The target is a regulatory LuxR family protein from Actinomycetes.

Target sequence: MRRLGIRDRHWTAVPGKPVSGWNSLTHTEQAIAELVAQGLNNKQVAGRMYLSPHTVAHHLRQAFRKLSIASRVELTRIVIERT

Starting binder sequence: MSAAERAFLYFMRYYRMALNKGASPSEVKRAYERYNKRVERLAKDNPEEFEEFVRMIDEFWAERRKQ

Computed backbone of the complex, before any changes:
Amino acid sequence: MRRLGIRDRHWTAVPGKPVSGWNSLTHTEQAIAELVAQGLNNKQVAGRMYLSPHTVAHHLRQAFRKLSIASRVELTRIVIERT
Amino acid sequence: MSAAERAFLYFMRYYRMALNKGASPSEVKRAYERYNKRVERLAKDNPEEFEEFVRMIDEFWAERRKQ
């Protein structure tokens, strides 16, 4: 059943079509992005998720690519704006 | 055993050691260092296997989020 009148708010407030850049991230990439938005560096993120710092850096590069961004500041903005 | 699978075994040893309340700080640190070194070598020497390792990690965390 499709829910009539349901309009999800995503990154944009454009009626009818959601932007789904965030949904292209794996669960691990999303979790890493959320920790970065809290101000954690790669070593701290790695410790929280039992990853290596190299693996964290790799996931961040993939997240940047998938979101078409280039910086942690941009990533933090995206995470914060998702509320 | 593939290089990706071997790296994942190092991850699992570190993960289990980090959760083991009886492990000493030096044991946990050693397990971490071995895991980290293995992953760094894998990423440098065999990028395709490193990507497979990353998929195994993603799947591991996806499974744990169900619980």

All structures and binding effects described here are computed predictions, not experimental measurements.

Does Trp61→Tyr make the starting design a weaker binder of the target?

Prediction: No, a much stronger one. In the binder's third helix, Trp61 rests against the target's Tyr50. Tyrosine instead packs against the target's Met49 and hydrogen-bonds to its backbone, while the binder's Tyr35 gains a hydrogen bond to the backbone of the target's Ser52. A smaller ring tipped with a hydroxyl seems well suited to reaching the main chain here. This variant becomes the template, the best design so far, on which further mutations are made.

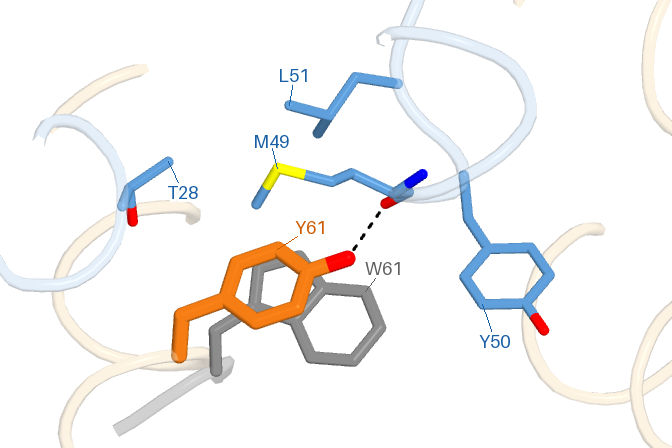
Trp61→Tyr near the target's Thr28, Met49, Tyr50 and Leu51, with the old side chain gray, the new one orange and target residues blue. Dashes in these pictures mark polar contacts in a single prediction; the discussion ignores those that don't recur across predictions.

Is the Leu19→Gln variant worth synthesizing if the goal is tighter binding?

Prediction: Probably not; binding looks about the same. Leu19, in the binder's first helix, only grazes the target's Tyr50, and glutamine forms a hydrogen bond with that residue. At the edge of an interface, such a bond may do little more than replace one with water. The template keeps Leu19.

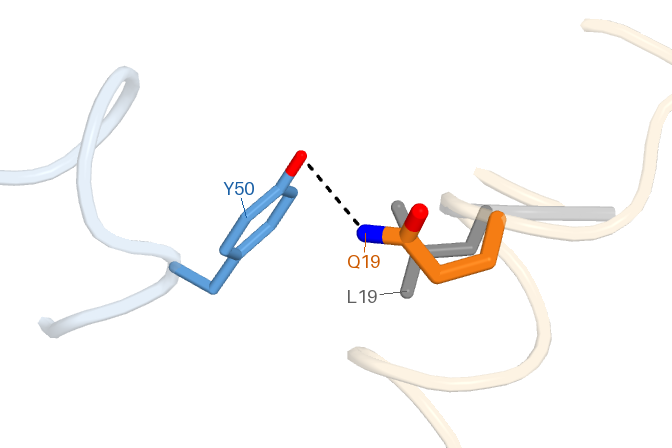
Leu19→Gln beside the target's Tyr50.

Is Val54→Gly an upgrade?

Prediction: No, a large downgrade. Val54, in the binder's third helix, packs against the target's His58 and His59, whereas glycine scarcely reaches His59. The binder's Asp58 gains a hydrogen bond to the target's Thr26, but this does not compensate. Removing the side chain probably leaves a gap against the histidine rings, and glycine may also loosen the helix. Val54 stays.

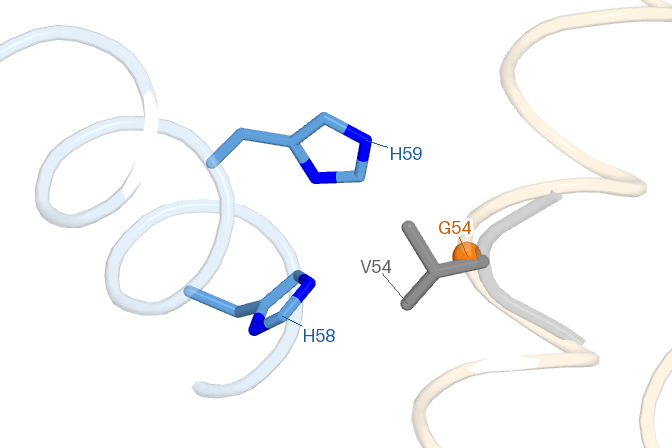
Val54→Gly beside the target's His58 and His59.

How does Phe53→Met rate for affinity: positive, negative or null?

Prediction: Strongly negative, most likely. Both side chains make only glancing contact with the target's Thr55 from the binder's third helix. The losses come elsewhere: the binder's Tyr35 gives up its hydrogen bond to the Ser52 backbone, and its Asp58 and Tyr61 stop packing against the target's Thr26 and Met49, respectively. This suggests that the rigid phenylalanine ring helps hold the binder's contact residues in place. The mutation is dropped.

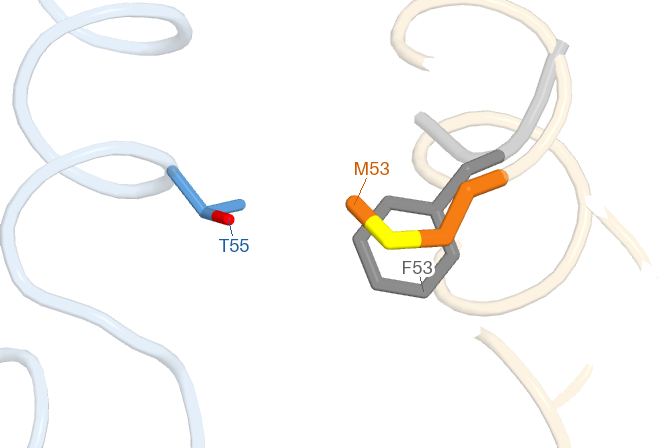
Phe53→Met near the target's Thr55.

Does Ala18→Gly leave the binder's affinity intact?

Prediction: No, affinity drops. Ala18, in the binder's first helix, lies against the target's Tyr50, a contact that glycine nearly loses. The hydrogen bond from the binder's Tyr35 to the target's Ser52 backbone also disappears. Even a methyl group can provide useful packing against an aromatic ring, and alanine favors a helix more than glycine does, so either effect could contribute. The template keeps Ala18.

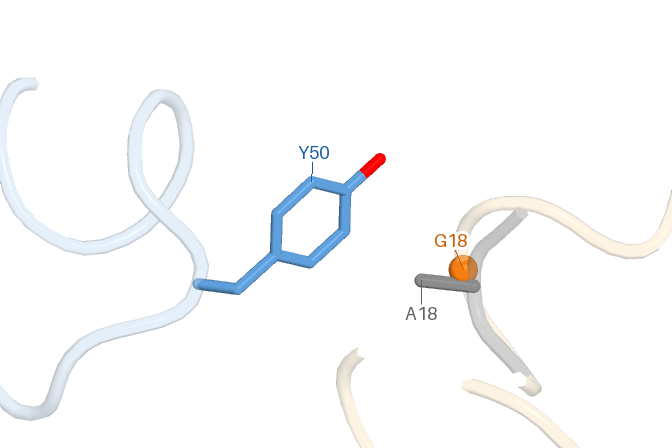
Ala18→Gly beside the target's Tyr50.

Does Tyr35→Asn weaken binding to the target?

Prediction: No, it strengthens it. Tyr35, in the binder's second helix, packs against the target's Leu51 and Ser52 and hydrogen-bonds to the Ser52 backbone. Asparagine makes no lasting contact with the target. However, the binder's Asn36 now packs against Ser52, and its Ala62 against the target's His27. Removing the bulky ring may let the helices settle more comfortably, outweighing the contacts it supplied. This variant becomes the template, which now carries Trp61→Tyr + Tyr35→Asn.

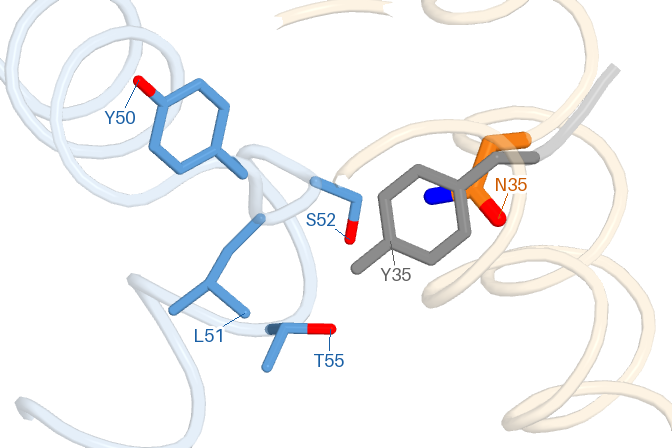
Tyr35→Asn near the target's Tyr50, Leu51, Ser52 and Thr55.

With Asn35 in place, is the Val54→Gly variant worth making for tighter binding?

Prediction: No, it probably binds worse. In this template Val54 packs against the target's His58, and glycine again leaves only a faint contact with His59. Farther along the third helix, the binder's Tyr61 loses its packing against the target's Thr28, and Ala62 leaves His27. Glycine is unfavorable in both templates, which supports a role for valine in seating this helix. Val54 is retained.

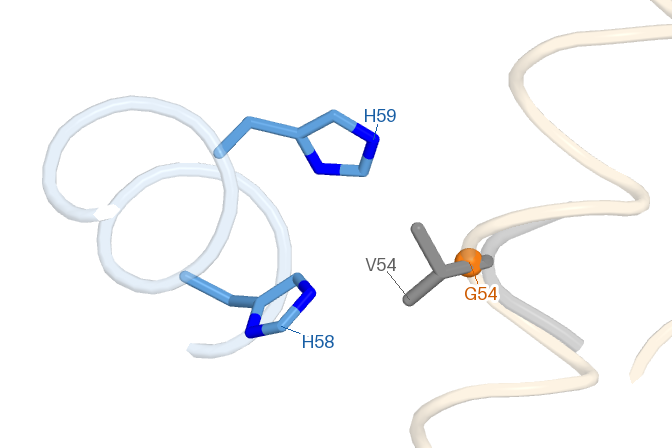
Val54→Gly in the Asn35 template, beside the target's His58 and His59.

Is Lys37→Arg an upgrade?

Prediction: No, more of a sidegrade. Neither side chain at this position in the binder's second helix makes sustained contact with the target. Exchanging one long, positively charged residue for another away from the interface would be expected to matter little. The template keeps Lys37.

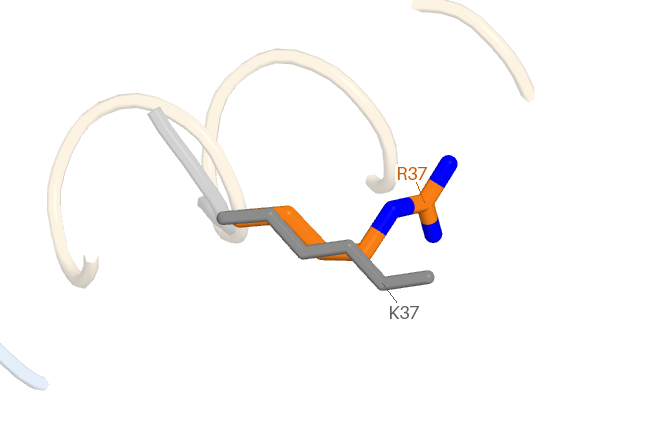
Lys37→Arg, with no target residue close enough to be drawn.

Is Leu19→Arg positive, negative or null for affinity?

Prediction: Null, most likely. Arginine packs against the target's Tyr50, which the binder's leucine only brushes. Arginine can pair well with aromatic rings, but here the added contact brings no clear benefit. Together with the glutamine variant, this suggests a tolerant position on the rim of the interface. Leu19 stays.

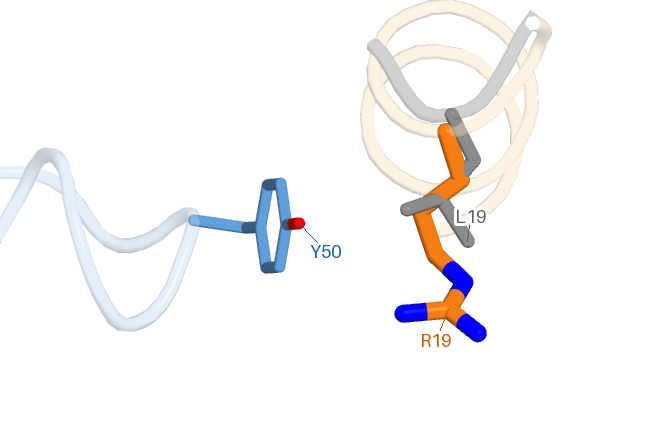
Leu19→Arg beside the target's Tyr50.

Does the reversion Tyr61→Trp preserve the binder's affinity?

Prediction: No, affinity falls. The binder's Tyr61 packs against the target's Thr28 and Met49 and hydrogen-bonds to the Met49 backbone. Tryptophan keeps that packing and adds Tyr50, but loses the hydrogen bond. A new bond from the binder's Tyr32 to the target's Leu51 backbone does not make up the difference. Tyrosine is thus preferred with either residue at position 35, plausibly because its hydroxyl is worth more here than a larger ring. The template keeps Tyr61.

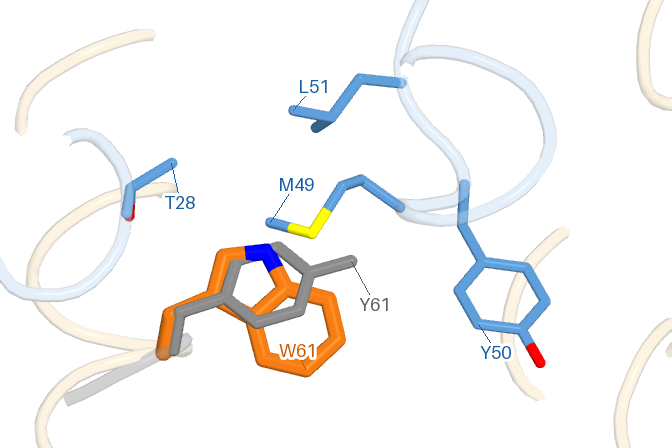
Tyr61→Trp near the target's Thr28, Met49, Tyr50 and Leu51.

Does Phe53→Leu make this a weaker binder?

Prediction: Yes, weaker. Leucine loses phenylalanine's light touch on the target's Thr55. The binder's Arg65 gains a hydrogen bond to the target's His27, but its Glu40, Tyr61 and Ala62 stop packing against His54, Thr28 and His27, respectively. As with methionine, contacts well away from the mutation suffer, suggesting that hydrophobicity alone cannot replace the support of the aromatic ring. Phe53 is retained.

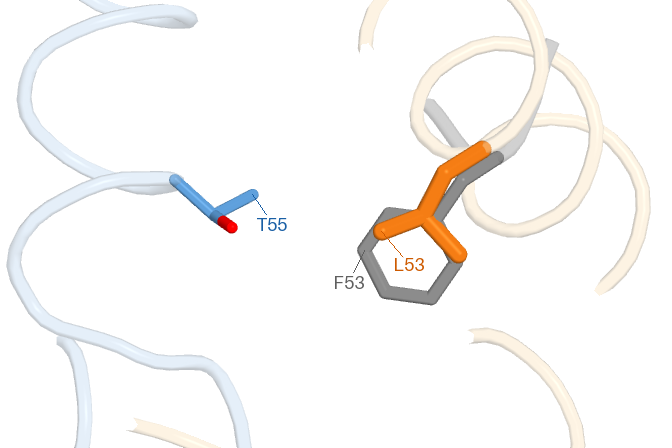
Phe53→Leu near the target's Thr55.

Is the Phe50→Ile variant worth synthesizing in pursuit of tighter binding?

Prediction: No, it probably binds less tightly. Phe50, in the binder's third helix, packs against the target's His54 and His58, while isoleucine reaches only His58. Elsewhere, the binder's Val39 picks up His54, Val54 picks up His59, and Arg65 hydrogen-bonds to His27, but Glu40 and Tyr61 lose their packing against the target's His54 and Thr28. A broad, flat ring appears to span the histidines better than a compact, branched side chain. The template keeps Phe50.

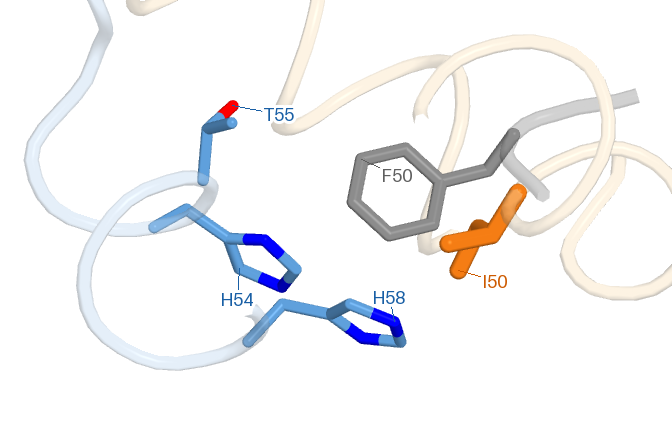
Phe50→Ile near the target's His54, Thr55 and His58.

Is Asp58→Trp an upgrade?

Prediction: No, a severe downgrade. Asp58, in the binder's third helix, packs against the target's Thr26 and hydrogen-bonds to Thr28 and His59. With tryptophan, the complex cannot be modelled reliably, so its contacts are unknown. A large ring is probably a poor fit for a polar site that accommodates a short carboxylate. The mutation is discarded.

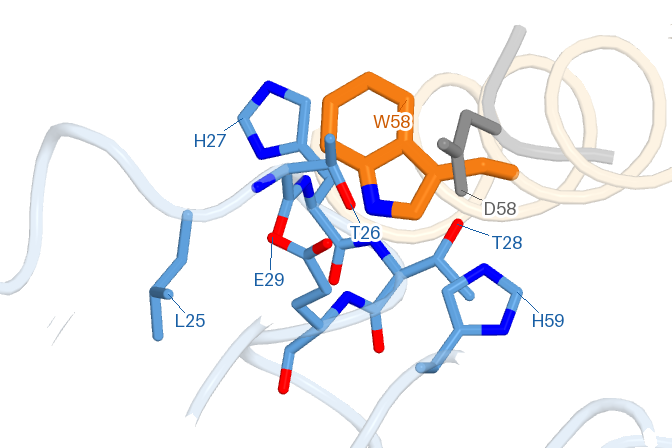
Asp58→Trp, with the variant laid onto the earlier design's pose near the target's Leu25, Thr26, His27, Thr28, Glu29 and His59.

How does Val54→Leu rate for affinity: positive, negative or null?

Prediction: Strongly negative, most likely. Leucine packs against the target's His58 just as valine does, and the binder's Tyr61 loses its packing against the target's Thr28. These contacts do not fully explain so large an effect. Since glycine also fares poorly, the position may need a closely matched size, with the longer leucine nudging the helix out of place. Val54 stays.

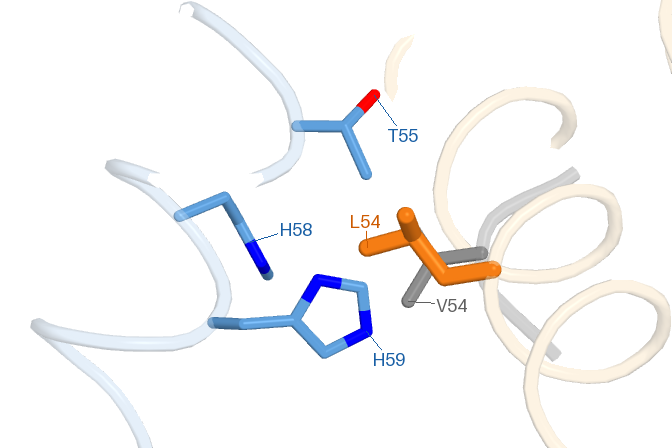
Val54→Leu near the target's Thr55, His58 and His59.

Does Asp58→Gln leave the binder's affinity intact?

Prediction: No, affinity drops sharply. No dependable binding arrangement emerges, so it is unclear what becomes of aspartate's hydrogen bonds to the target's Thr28 and His59. Glutamine can form hydrogen bonds too, but it is longer and uncharged, which suggests that polarity alone is insufficient here. The template keeps Asp58.

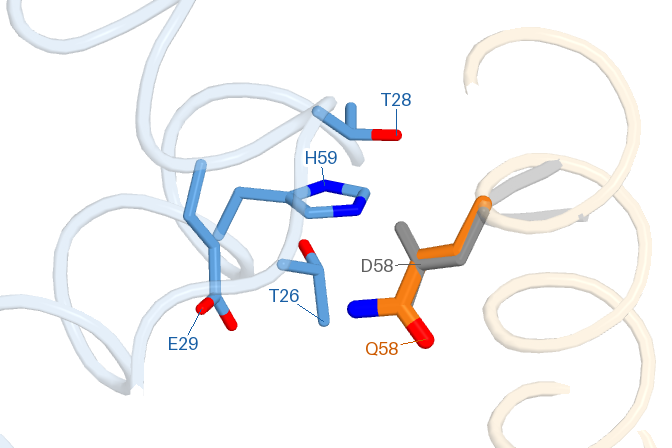
Asp58→Gln, with the variant laid onto the earlier design's pose near the target's Thr26, Thr28, Glu29 and His59.

Does Asp58→His weaken binding to the target?

Prediction: Yes, greatly. The binder's placement is again too uncertain for contacts to be assigned. Histidine, like tryptophan and glutamine, is larger than aspartate and lacks its negative charge. The site around the target's Thr26, Thr28 and His59 may require the short reach, the charge or both; these variants cannot separate them. Asp58 is retained.

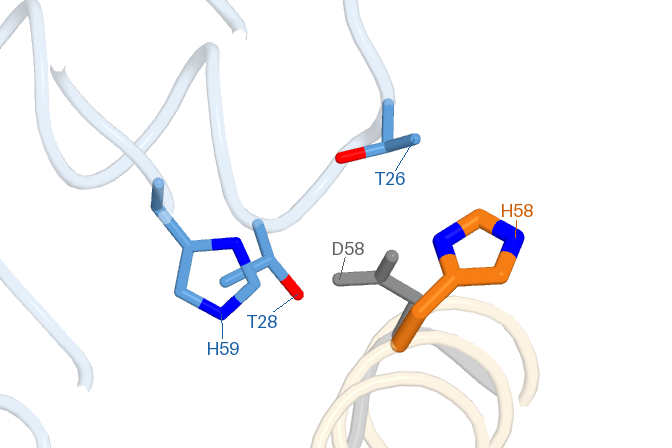
Asp58→His near the target's Thr26, Thr28 and His59.

The best design overall carries Trp61→Tyr + Tyr35→Asn. It is predicted to bind far better than the starting design, and its interface is modelled with confidence.

Final binder sequence: MSAAERAFLYFMRYYRMALNKGASPSEVKRAYERNNKRVERLAKDNPEEFEEFVRMIDEFYAERRKQ

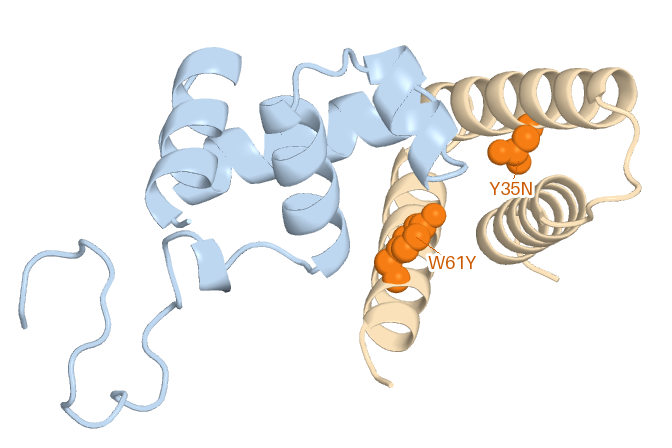
The whole final complex, with the target pale blue, the binder pale orange and the side chains that differ from the start shown as orange spheres.

The predictions favor a binder whose third helix presents closely fitted side chains to the target. They call for aspartate at binder position 58, bonding to the target's Thr28 and His59, and tyrosine at 61, bonding to the Met49 backbone. Against the target's histidines, they favor an aromatic ring at 50, spanning His54 and His58, and a compact valine at 54. Phenylalanine at 53 appears to support this arrangement despite little direct contact.

On the first helix, the binder's Phe11, Tyr14, Tyr15 and Ala18 pack around the target's Tyr50, although only Ala18 is tested. On the second, the small, polar asparagine is preferred to tyrosine at 35, with Asn36 and Val39 meeting the target's Ser52. Binder positions 19 and 37 accept the substitutions tried without predicted gain. The changes to avoid are glycine at 18 or 54, leucine at 54, nonaromatic replacements at 50 or 53, a return to tryptophan at 61, and larger, uncharged residues at 58.